Q: The target is an ABC transporter ATP-binding protein from Actinomycetes, with this sequence: MSIIASHISYSIGHNTILSDISLNAQSGDFIALTGPSGCGKTTLLSILGLLIRPEKGEVKINHRGSWSAENRRSFWRDRAAFIYQDYGVIDDESIAYNITLSHSKKVLNPSTPTGAKLHKILGSVGLDKMATLKAAVLSGGEKQRVGIARALWKDAKYIFADEPTASLDLANKELLLGLLQEATRNGSCVIVATHDDFLIQHCTKHLDLSQNTHLA

The starting binder is this nanobody: QVQLVESGGGLVQAGGSLRLSCAASGYTFSLDAMGWFRQAPGKEREGVAAMVLLISLELYADSVKGRFTISRDKGKNTVYLQMDSLKPEDTATYYCAAALWYRNGKGMDHWGQGTQVTVSS

This is the structural model for those sequences.
């Protein structure tokens, strides 16, 4: 499993955000995209996840370099998870539904394989005993932890996280790190956009974008 | 087909605020992004702000960062542009647009008819 980004360039208006950026990410990699705010970390992360199209260059994922809308949706559904601060939490649905995307009663029964999996994941993200509550009761930080739980639930092979420690105390930063490290040990490719040294020091590869910013 | 309808334009004094709305209807479930463009008389149309809908990712032109905020109604295909600290140079016709795969305004597939914003000094 691989992501190969080649000669990526991207601009917004007259502002060059990314200029000739290349990155090779493999199964088991834990990669930090670093640099100051506004240097293109989130933009590059979103290009790598096929959420936005580069102006120049290409992204190949498992040797596929040509992306239809249908192929991108299949990638997002089956293989990718996105840990962005406000990603995809539906206030009117239960926490269990927001994690599993299923109304099956089996996910609530810890004696079943799926129910045992959900119970373990909820404990890991600090949402134990909350499976049936509506997501509307959650804080923004708790909603982010639902996003992490969804990534774990689907066994995502590609994990894209944007500033995932930005509202976390130390205990929750350690929990997040442990979960991402376990994903890499299980063969997932993890890419984080971050300025948090706590997270950076545990990544296996680094791409510093601080010298990438150009003004037109 | 997708239809985009803008509203909320008008006349405002410099330093004031306006909120634009764009409602998308029709065959909307395949849209990746919605955004705002503007065109002043004698100038080329330029991107202002956009949102990648799947993750609510916000993108802004440098000229509006910190003053304008794009947002959406999660239960609807409606995006908003909150425009604060308006300047006379923000005077333009503002267009809503939608795309299957956003790239800095290129590849926009659907366009609204525009709403006028006028900022007096």
């Amino acid at each position: 499993m691989s992501i190969i980004a080649s000669h990526i360039s991207y601009s917004i208006g007259h502002n060059t955000i990314l200029s000739d950026i290349s990155l090779n990410a493999q199964s088991g990699d834990f990669i930090a995209l670093t640099g100051p705010s506004g240097c293109g970390k989130t933009t590059l992360l979103s290009i790598l996840g096929l959420l936005i199209r580069p102006e120049k260059g290409e992204v190949k994922i498992n040797h596929r370099g040509s992306w239809s809308a249908e192929n991108r949706r299949s990638f997002w559904r089956d293989r990718a998870a996105f840990i962005y601060q406000d990603y995809g939490v539906i206030d009117d649905e239960s926490i269990a539904y927001n994690i599993t995307l299923s109304h099956s009663k089996k996910v609530l029964n810890p004696s079943t394989p799926t129910g045992a999996k959900l119970h373990k994941i909820l404990g890991s993200v600090g949402l134990d005993k909350m499976a049936t509550l509506k997501a509307a009761v959650l804080s923004g930080g708790e909603k982010q932890r639902v996003g992490i739980a969804r990534a774990l639930w689907k066994d995502a092979k590609y994990i894209f996280a944007d500033e995932p420690t930005a509202s976390l105390d130390l205990a929750n930063k350690e929990l997040l790190l442990g979960l991402l490290q376990e994903a890499t040990r299980n063969g997932s490719c993890v890419i984080v956009a971050t300025h948090d040294d706590f997270l950076i020091q545990h990544c296996t590869k680094h791409l510093d974008l601080s010298q990438n910013t150009h003004l037109a | 087909q997708v239809q985009l309808v803008e509203s909320g334009g008008g006349l405002v004094q410099a330093g004031g605020s306006l909120r634009l709305s764009c409602a998308a209807s029709g065959y909307t479930f395949s849209l990746d992004a919605m955004g705002w463009f503007r065109q002043a008389p004698g100038k080329e149309r330029e991107g202002v702000a956009a949102m990648v809908l799947l993750i609510s990712l916000e993108l802004y032109a440098d000229s509006v960062k910190g003053r304008f905020t794009i947002s959406r109604d999660k239960g609807k295909n409606t995006v908003y542009l909150q425009m604060d600290s308006l300047k006379p140079e923000d005077t333009a016709t503002y267009y809503c647009a939608a795309a299957l795969w956003y790239r800095n305004g290129k590849g926009m597939d659907h366009w609204g008819q525009g709403t006028q914003v006028t900022v007096s000094s």

Every structure here is predicted, and every outcome is inferred from those models rather than measured. What does N104R, in the binder's CDR3, do?

A: Its predicted effect is negative, so the starting design remains the reference. Binder N104 lies against target Y10 and S11 and hydrogen-bonds with them and with E55. With arginine, the nanobody cannot be placed reliably. A long, positively charged side chain may be unwelcome so near target R53.

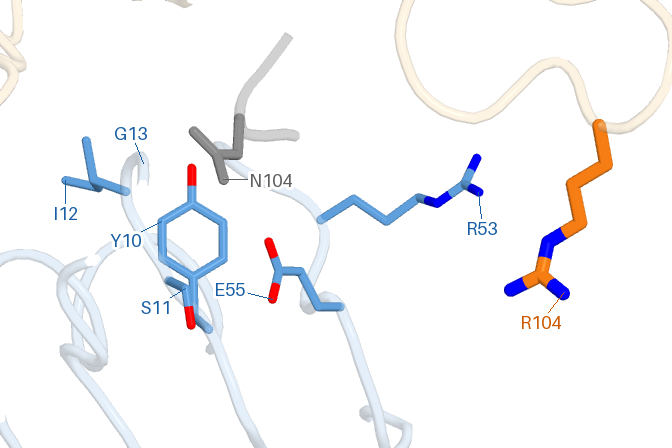
N104R overlaid on the earlier pose, with the old side chain gray, the new one orange, and target residues including Y10, S11, R53 and E55 blue. Dashes in these pictures mark polar contacts in a single prediction; a bond that most other predictions lack is treated as absent in the text.

Q: What about L57W, in CDR2?

A: The predicted effect is negative, and the mutation is dropped. Binder L57 only grazes target T42 and S46, and the tryptophan variant has no dependable binding position. The large ring probably needs more room than this spot offers.

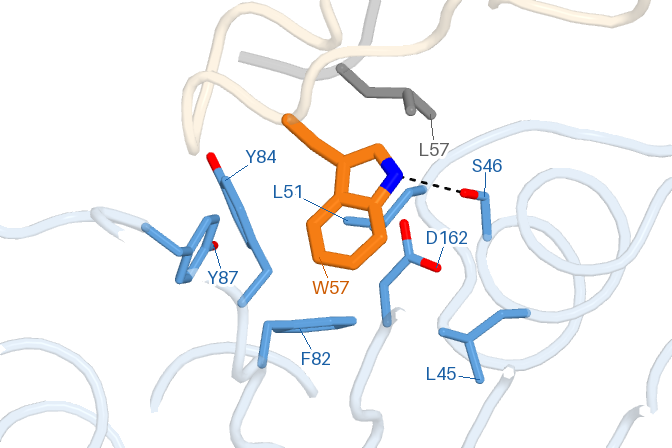
L57W beside target S46, L51, F82 and Y84.

Q: How does L100I, in CDR3, fare?

A: It has a positive predicted effect and becomes the reference. Both residues hydrogen-bond to target R72 through their backbone, while binder N104 stops resting on target S11, so the contacts do not explain the gain. Isoleucine branches closer to the backbone and may steady the loop.

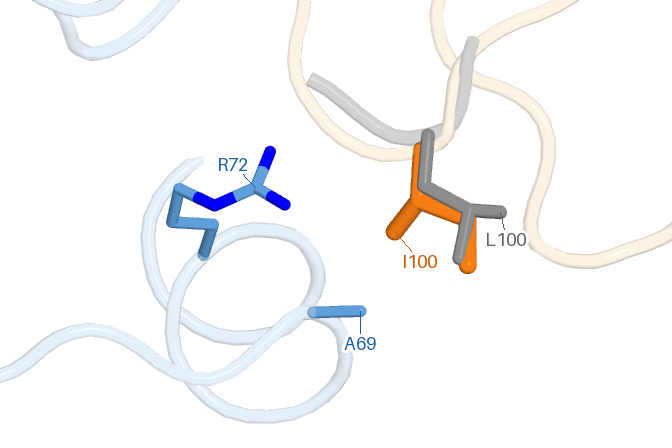
L100I with target A69 and R72.

Q: The next step combines F29Y and D32W in CDR1 with V52A in CDR2. What happens?

A: The predicted effect is strongly negative, and none is kept. In the reference, binder F29 leans on target R73, binder D32 forms a salt bridge with target R72 and touches W76, and binder V52 meets target L51. The variant's placement is uncertain. Crowding by tryptophan or a gap left by alanine could contribute, but the mutations cannot be judged separately.

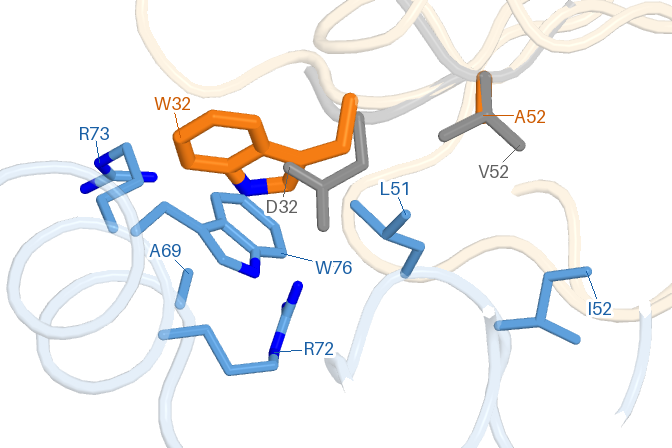
D32W and V52A overlaid on the earlier pose, near target L51, R72, R73 and W76.

Q: And I55V in CDR2, together with W101E and N104M in CDR3?

A: The predicted effect is neutral, so the reference stands. Valine preserves binder I55's hydrophobic contacts with target L51, F82 and Y84. Binder W101 nestles among target I52, R53, W67 and R72 and hydrogen-bonds to the L50 backbone; glutamate still touches R72 and forms a salt bridge with R53. Methionine trades hydrogen bonds to target S11 and E55 for contact with I12. Gains may be offsetting losses.

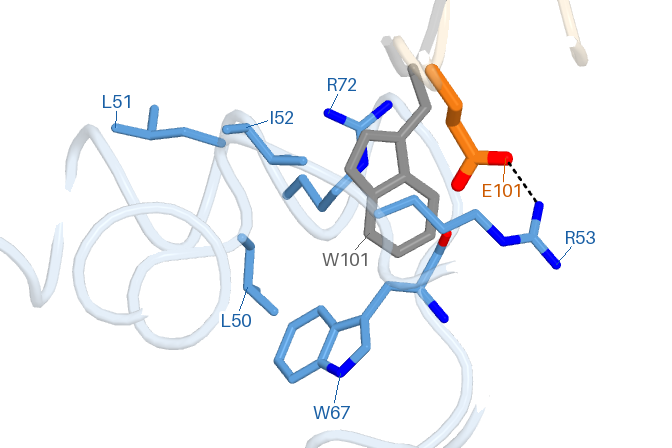
W101E among target L50, I52, R53, W67 and R72.

Q: What does D32N do on its own in CDR1?

A: Its predicted effect is strongly positive, making this the new reference. Binder D32's salt bridge with target R72 disappears, and asparagine merely brushes target L51 and W76, so added contact is not the explanation. Possibly, stripping water from a charged group beside those hydrophobic residues costs more than the salt bridge repays. Asparagine offers a similar shape without the charge.

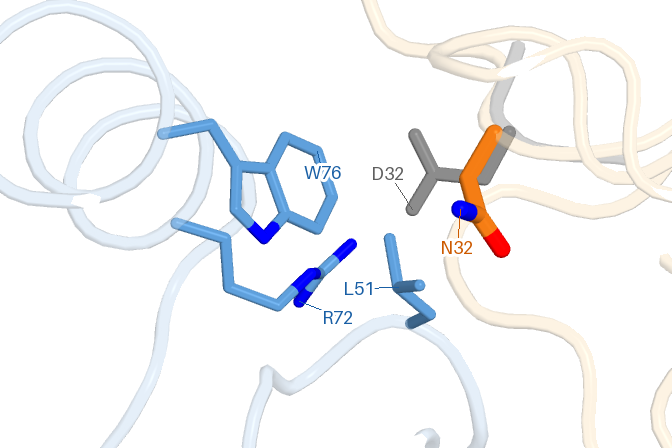
D32N near target L51, R72 and W76.

Q: What about its neighbor, with L31D?

A: That has a strongly negative predicted effect and is discarded. Neither residue touches the target consistently, yet the interface rearranges. Binder F29 leaves target R73 and binder I100 loses its hydrogen bond to target R72, while new contacts form with target T42, N15 and A69. Leucine may support CDR1's shape in a way a charged residue cannot.

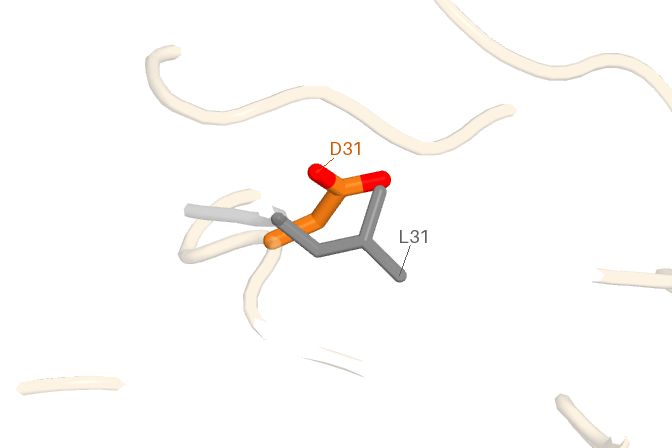
L31D, with no target residue close enough to be drawn.

Q: How does Y102F, in CDR3, compare?

A: Its predicted effect is neutral, and the reference is unchanged. Both residues sit against target I52 and share a backbone-to-backbone hydrogen bond with target R53. Tyrosine's hydroxyl therefore appears dispensable.

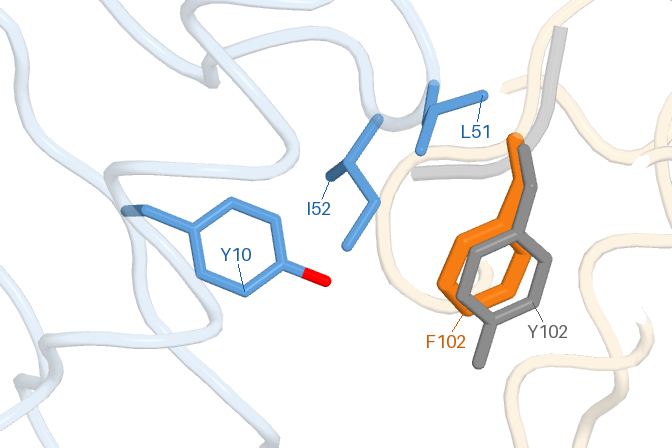
Y102F beside target Y10, L51 and I52.

Q: And K106N, further along CDR3?

A: The predicted effect is again neutral, so lysine stays. Binder K106 only just reaches target E55, and asparagine makes no lasting contact. Binder N32 gains a hydrogen bond to the target L51 backbone, without a net benefit. The lysine seems to contribute little in this design.

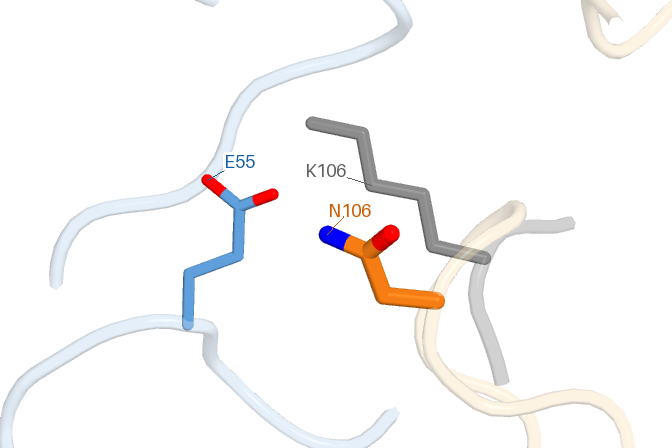
K106N with target E55.

Q: What comes of S30V in CDR1, plus I100W and W101Y in CDR3?

A: Together they have a strongly negative predicted effect and are set aside. In the reference, binder S30 skims target A69 and R73, binder I100 hydrogen-bonds to target R72, and binder W101 fits among target L50, I52, R53, W67 and R72. No convincing arrangement emerges for the variant. Extra bulk at 100 and a smaller ring at 101 could spoil the fit, though no single mutation can be blamed.

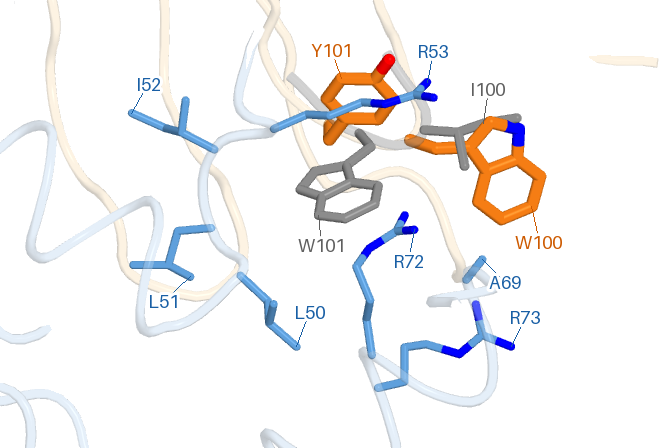
I100W and W101Y overlaid on the earlier pose, near target L50, I52, R53 and R72.

Q: What does R103I do in CDR3?

A: The predicted effect is strongly negative, so arginine is retained. Binder R103 lies along target R53 and E55, despite sharing R53's charge, and its backbone hydrogen-bonds to target Y10. Isoleucine gives these up and contacts target I52 instead. A branched, hydrophobic side chain may draw the loop away from this polar patch, outweighing any relief from charge repulsion.

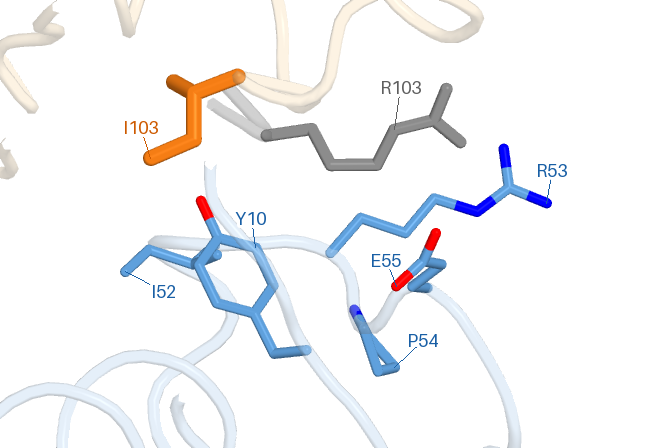
R103I near target Y10, I52, R53 and E55.

Q: Suppose Y102F, N104G and G105F are combined in CDR3?

A: The predicted effect is positive, and all three enter the reference. Binder F102 keeps tyrosine's contacts. Glycine at 104 exchanges hydrogen bonds with target S11 and E55 for a backbone bond to Y10, which binder R103 loses. Binder F105 has no consistent target partner. Elsewhere, binder F29 and S56 gain hydrogen bonds to target R73 and D86, respectively, and binder L59 meets target I12. Glycine's flexibility may help the nanobody settle, but its contribution is not isolated.

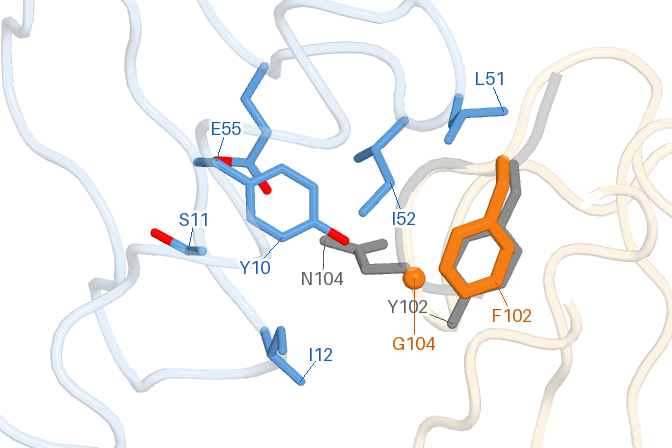
Y102F and N104G with target Y10, S11, I52 and E55.

Q: Back in CDR2, what about L54S?

A: A strongly negative predicted effect rules it out. Binder L54 fills a hydrophobic patch formed by target L51, W76 and F82, whereas serine only grazes target L51 and G88. Binder V52 also slips from target L51 to I52, and binder I55 loses target F82. Small, polar serine probably leaves the patch underfilled and loosens its neighbors.

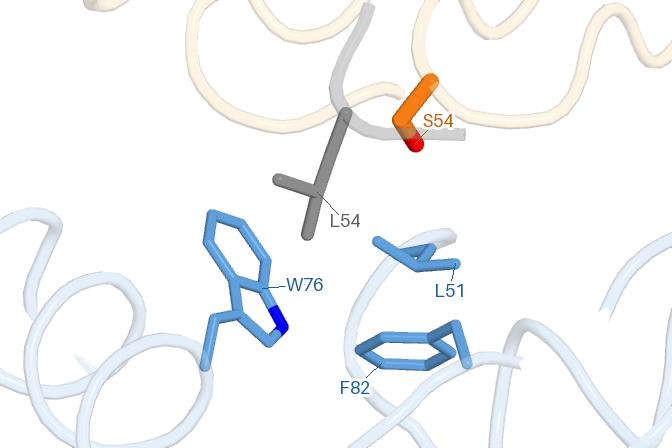
L54S facing target L51, W76 and F82.

Q: And I55Y, at the adjacent position?

A: Here the predicted effect is negative, and isoleucine stays. Tyrosine keeps target F82 and Y84 and reaches Y87 and G88, but loses L51. Binder L54 also parts from target F82. A compact aliphatic side chain seems to fit better, consistent with valine preserving the contacts earlier.

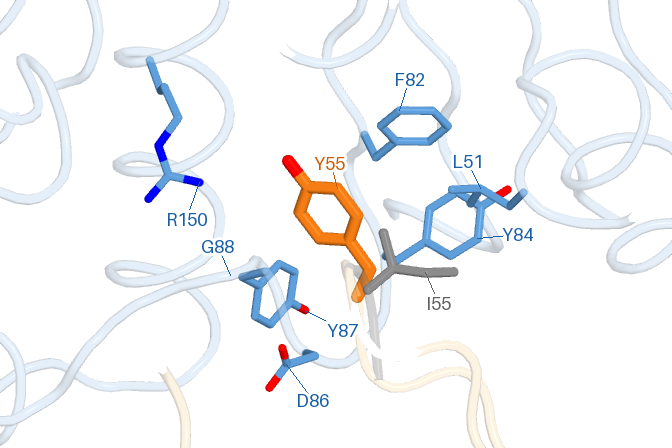
I55Y among target L51, F82, Y84, Y87 and G88.

Q: What does F29A do in CDR1?

A: Its predicted effect is neutral, leaving the reference as it is. In this design, binder F29 hydrogen-bonds to target R73 through its backbone, and alanine does the same. The ring appears unnecessary for that interaction.

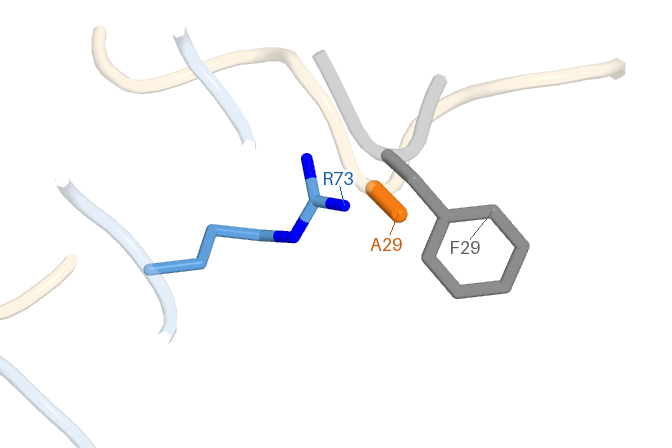
F29A beside target R73.

Q: How about F29N and S30Q in CDR1, with R103S in CDR3?

A: This step is neutral in its predicted effect and is not carried forward. Binder N29 retains the backbone bond to target R73, and binder Q30, like serine, hardly reaches target A69 and R73. Binder S103 stays against target R53, sheds the charge repulsion and hydrogen-bonds to its backbone, while binder F102 loses target I52. A small polar residue thus seems tolerable at 103, at least in this combination.

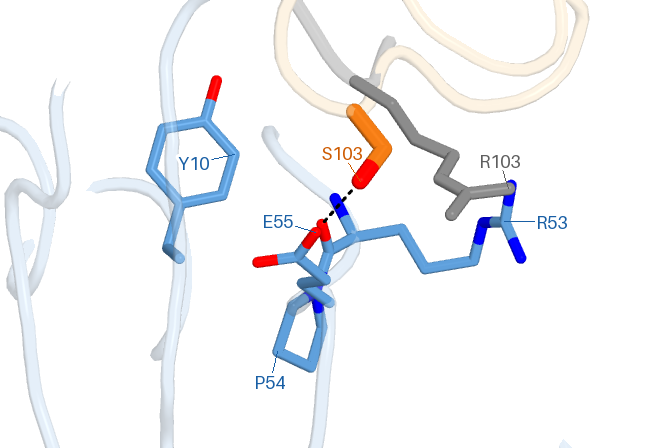
R103S near target Y10, R53, P54 and E55.

Q: What happens with I55R, in CDR2?

A: The predicted effect is strongly negative, and the reference holds. Arginine abandons target L51, F82 and Y84 for T42, and the nanobody shifts. Binder F29, V52 and L54 lose their respective contacts with target R73, L51 and F82. The hydrophobic patch probably cannot accommodate a long, charged side chain.

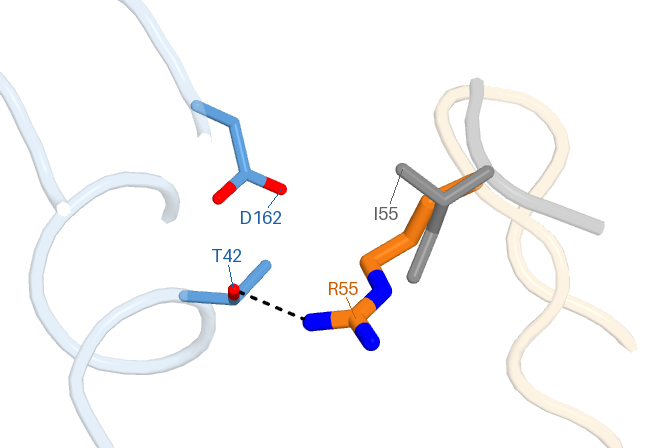
I55R with the old binder overlaid on the new pose, near target T42 and D162.

Q: Which design is best overall?

A: The one carrying D32N, L100I, Y102F, N104G and G105F. Their combined predicted effect is strongly positive relative to the start, and the interface is modelled with confidence.

Its sequence is: QVQLVESGGGLVQAGGSLRLSCAASGYTFSLNAMGWFRQAPGKEREGVAAMVLLISLELYADSVKGRFTISRDKGKNTVYLQMDSLKPEDTATYYCAAAIWFRGFKGMDHWGQGTQVTVSS

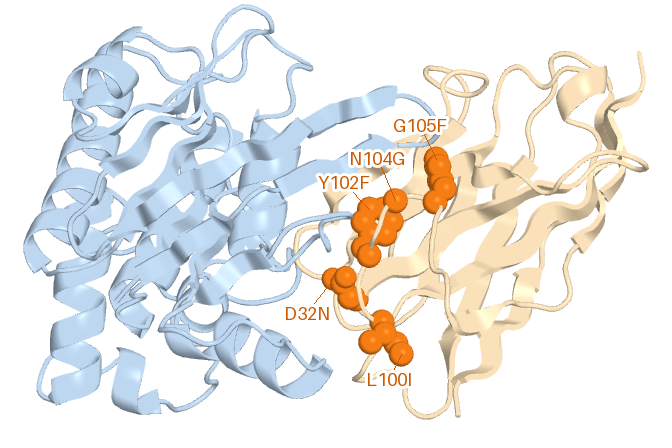
The whole final complex, with the target pale blue, the binder pale orange and side chains that differ from the start as orange spheres.

Q: What does this target want from a binder?

A: The predictions favor aliphatic side chains at binder positions 52, 54 and 55, covering the hydrophobic patch of target L51, W76, F82 and Y84. Polar contacts accompany them: binder S56 and framework K74 engage target D86, and binder K106 pairs with target E55 in the final model.

In CDR3, they favor isoleucine at 100 and the combination of F102, G104 and F105, with backbone hydrogen bonds to target R72, R53 and Y10. Binder W101 makes broad contact, although glutamate is tolerated there in one combination. In CDR1, neutral asparagine at 32 is much preferred to aspartate, even at the cost of a salt bridge, while position 29 accepts a much smaller side chain.

The predictions argue against aspartate at binder position 31, serine at 54, tyrosine or arginine at 55, tryptophan at 57, isoleucine at 103 and arginine at 104. Overall, they favor snug, uncharged side chains on the hydrophobic patch, a polar residue at 103, and loops that keep their backbone hydrogen bonds within reach of the target.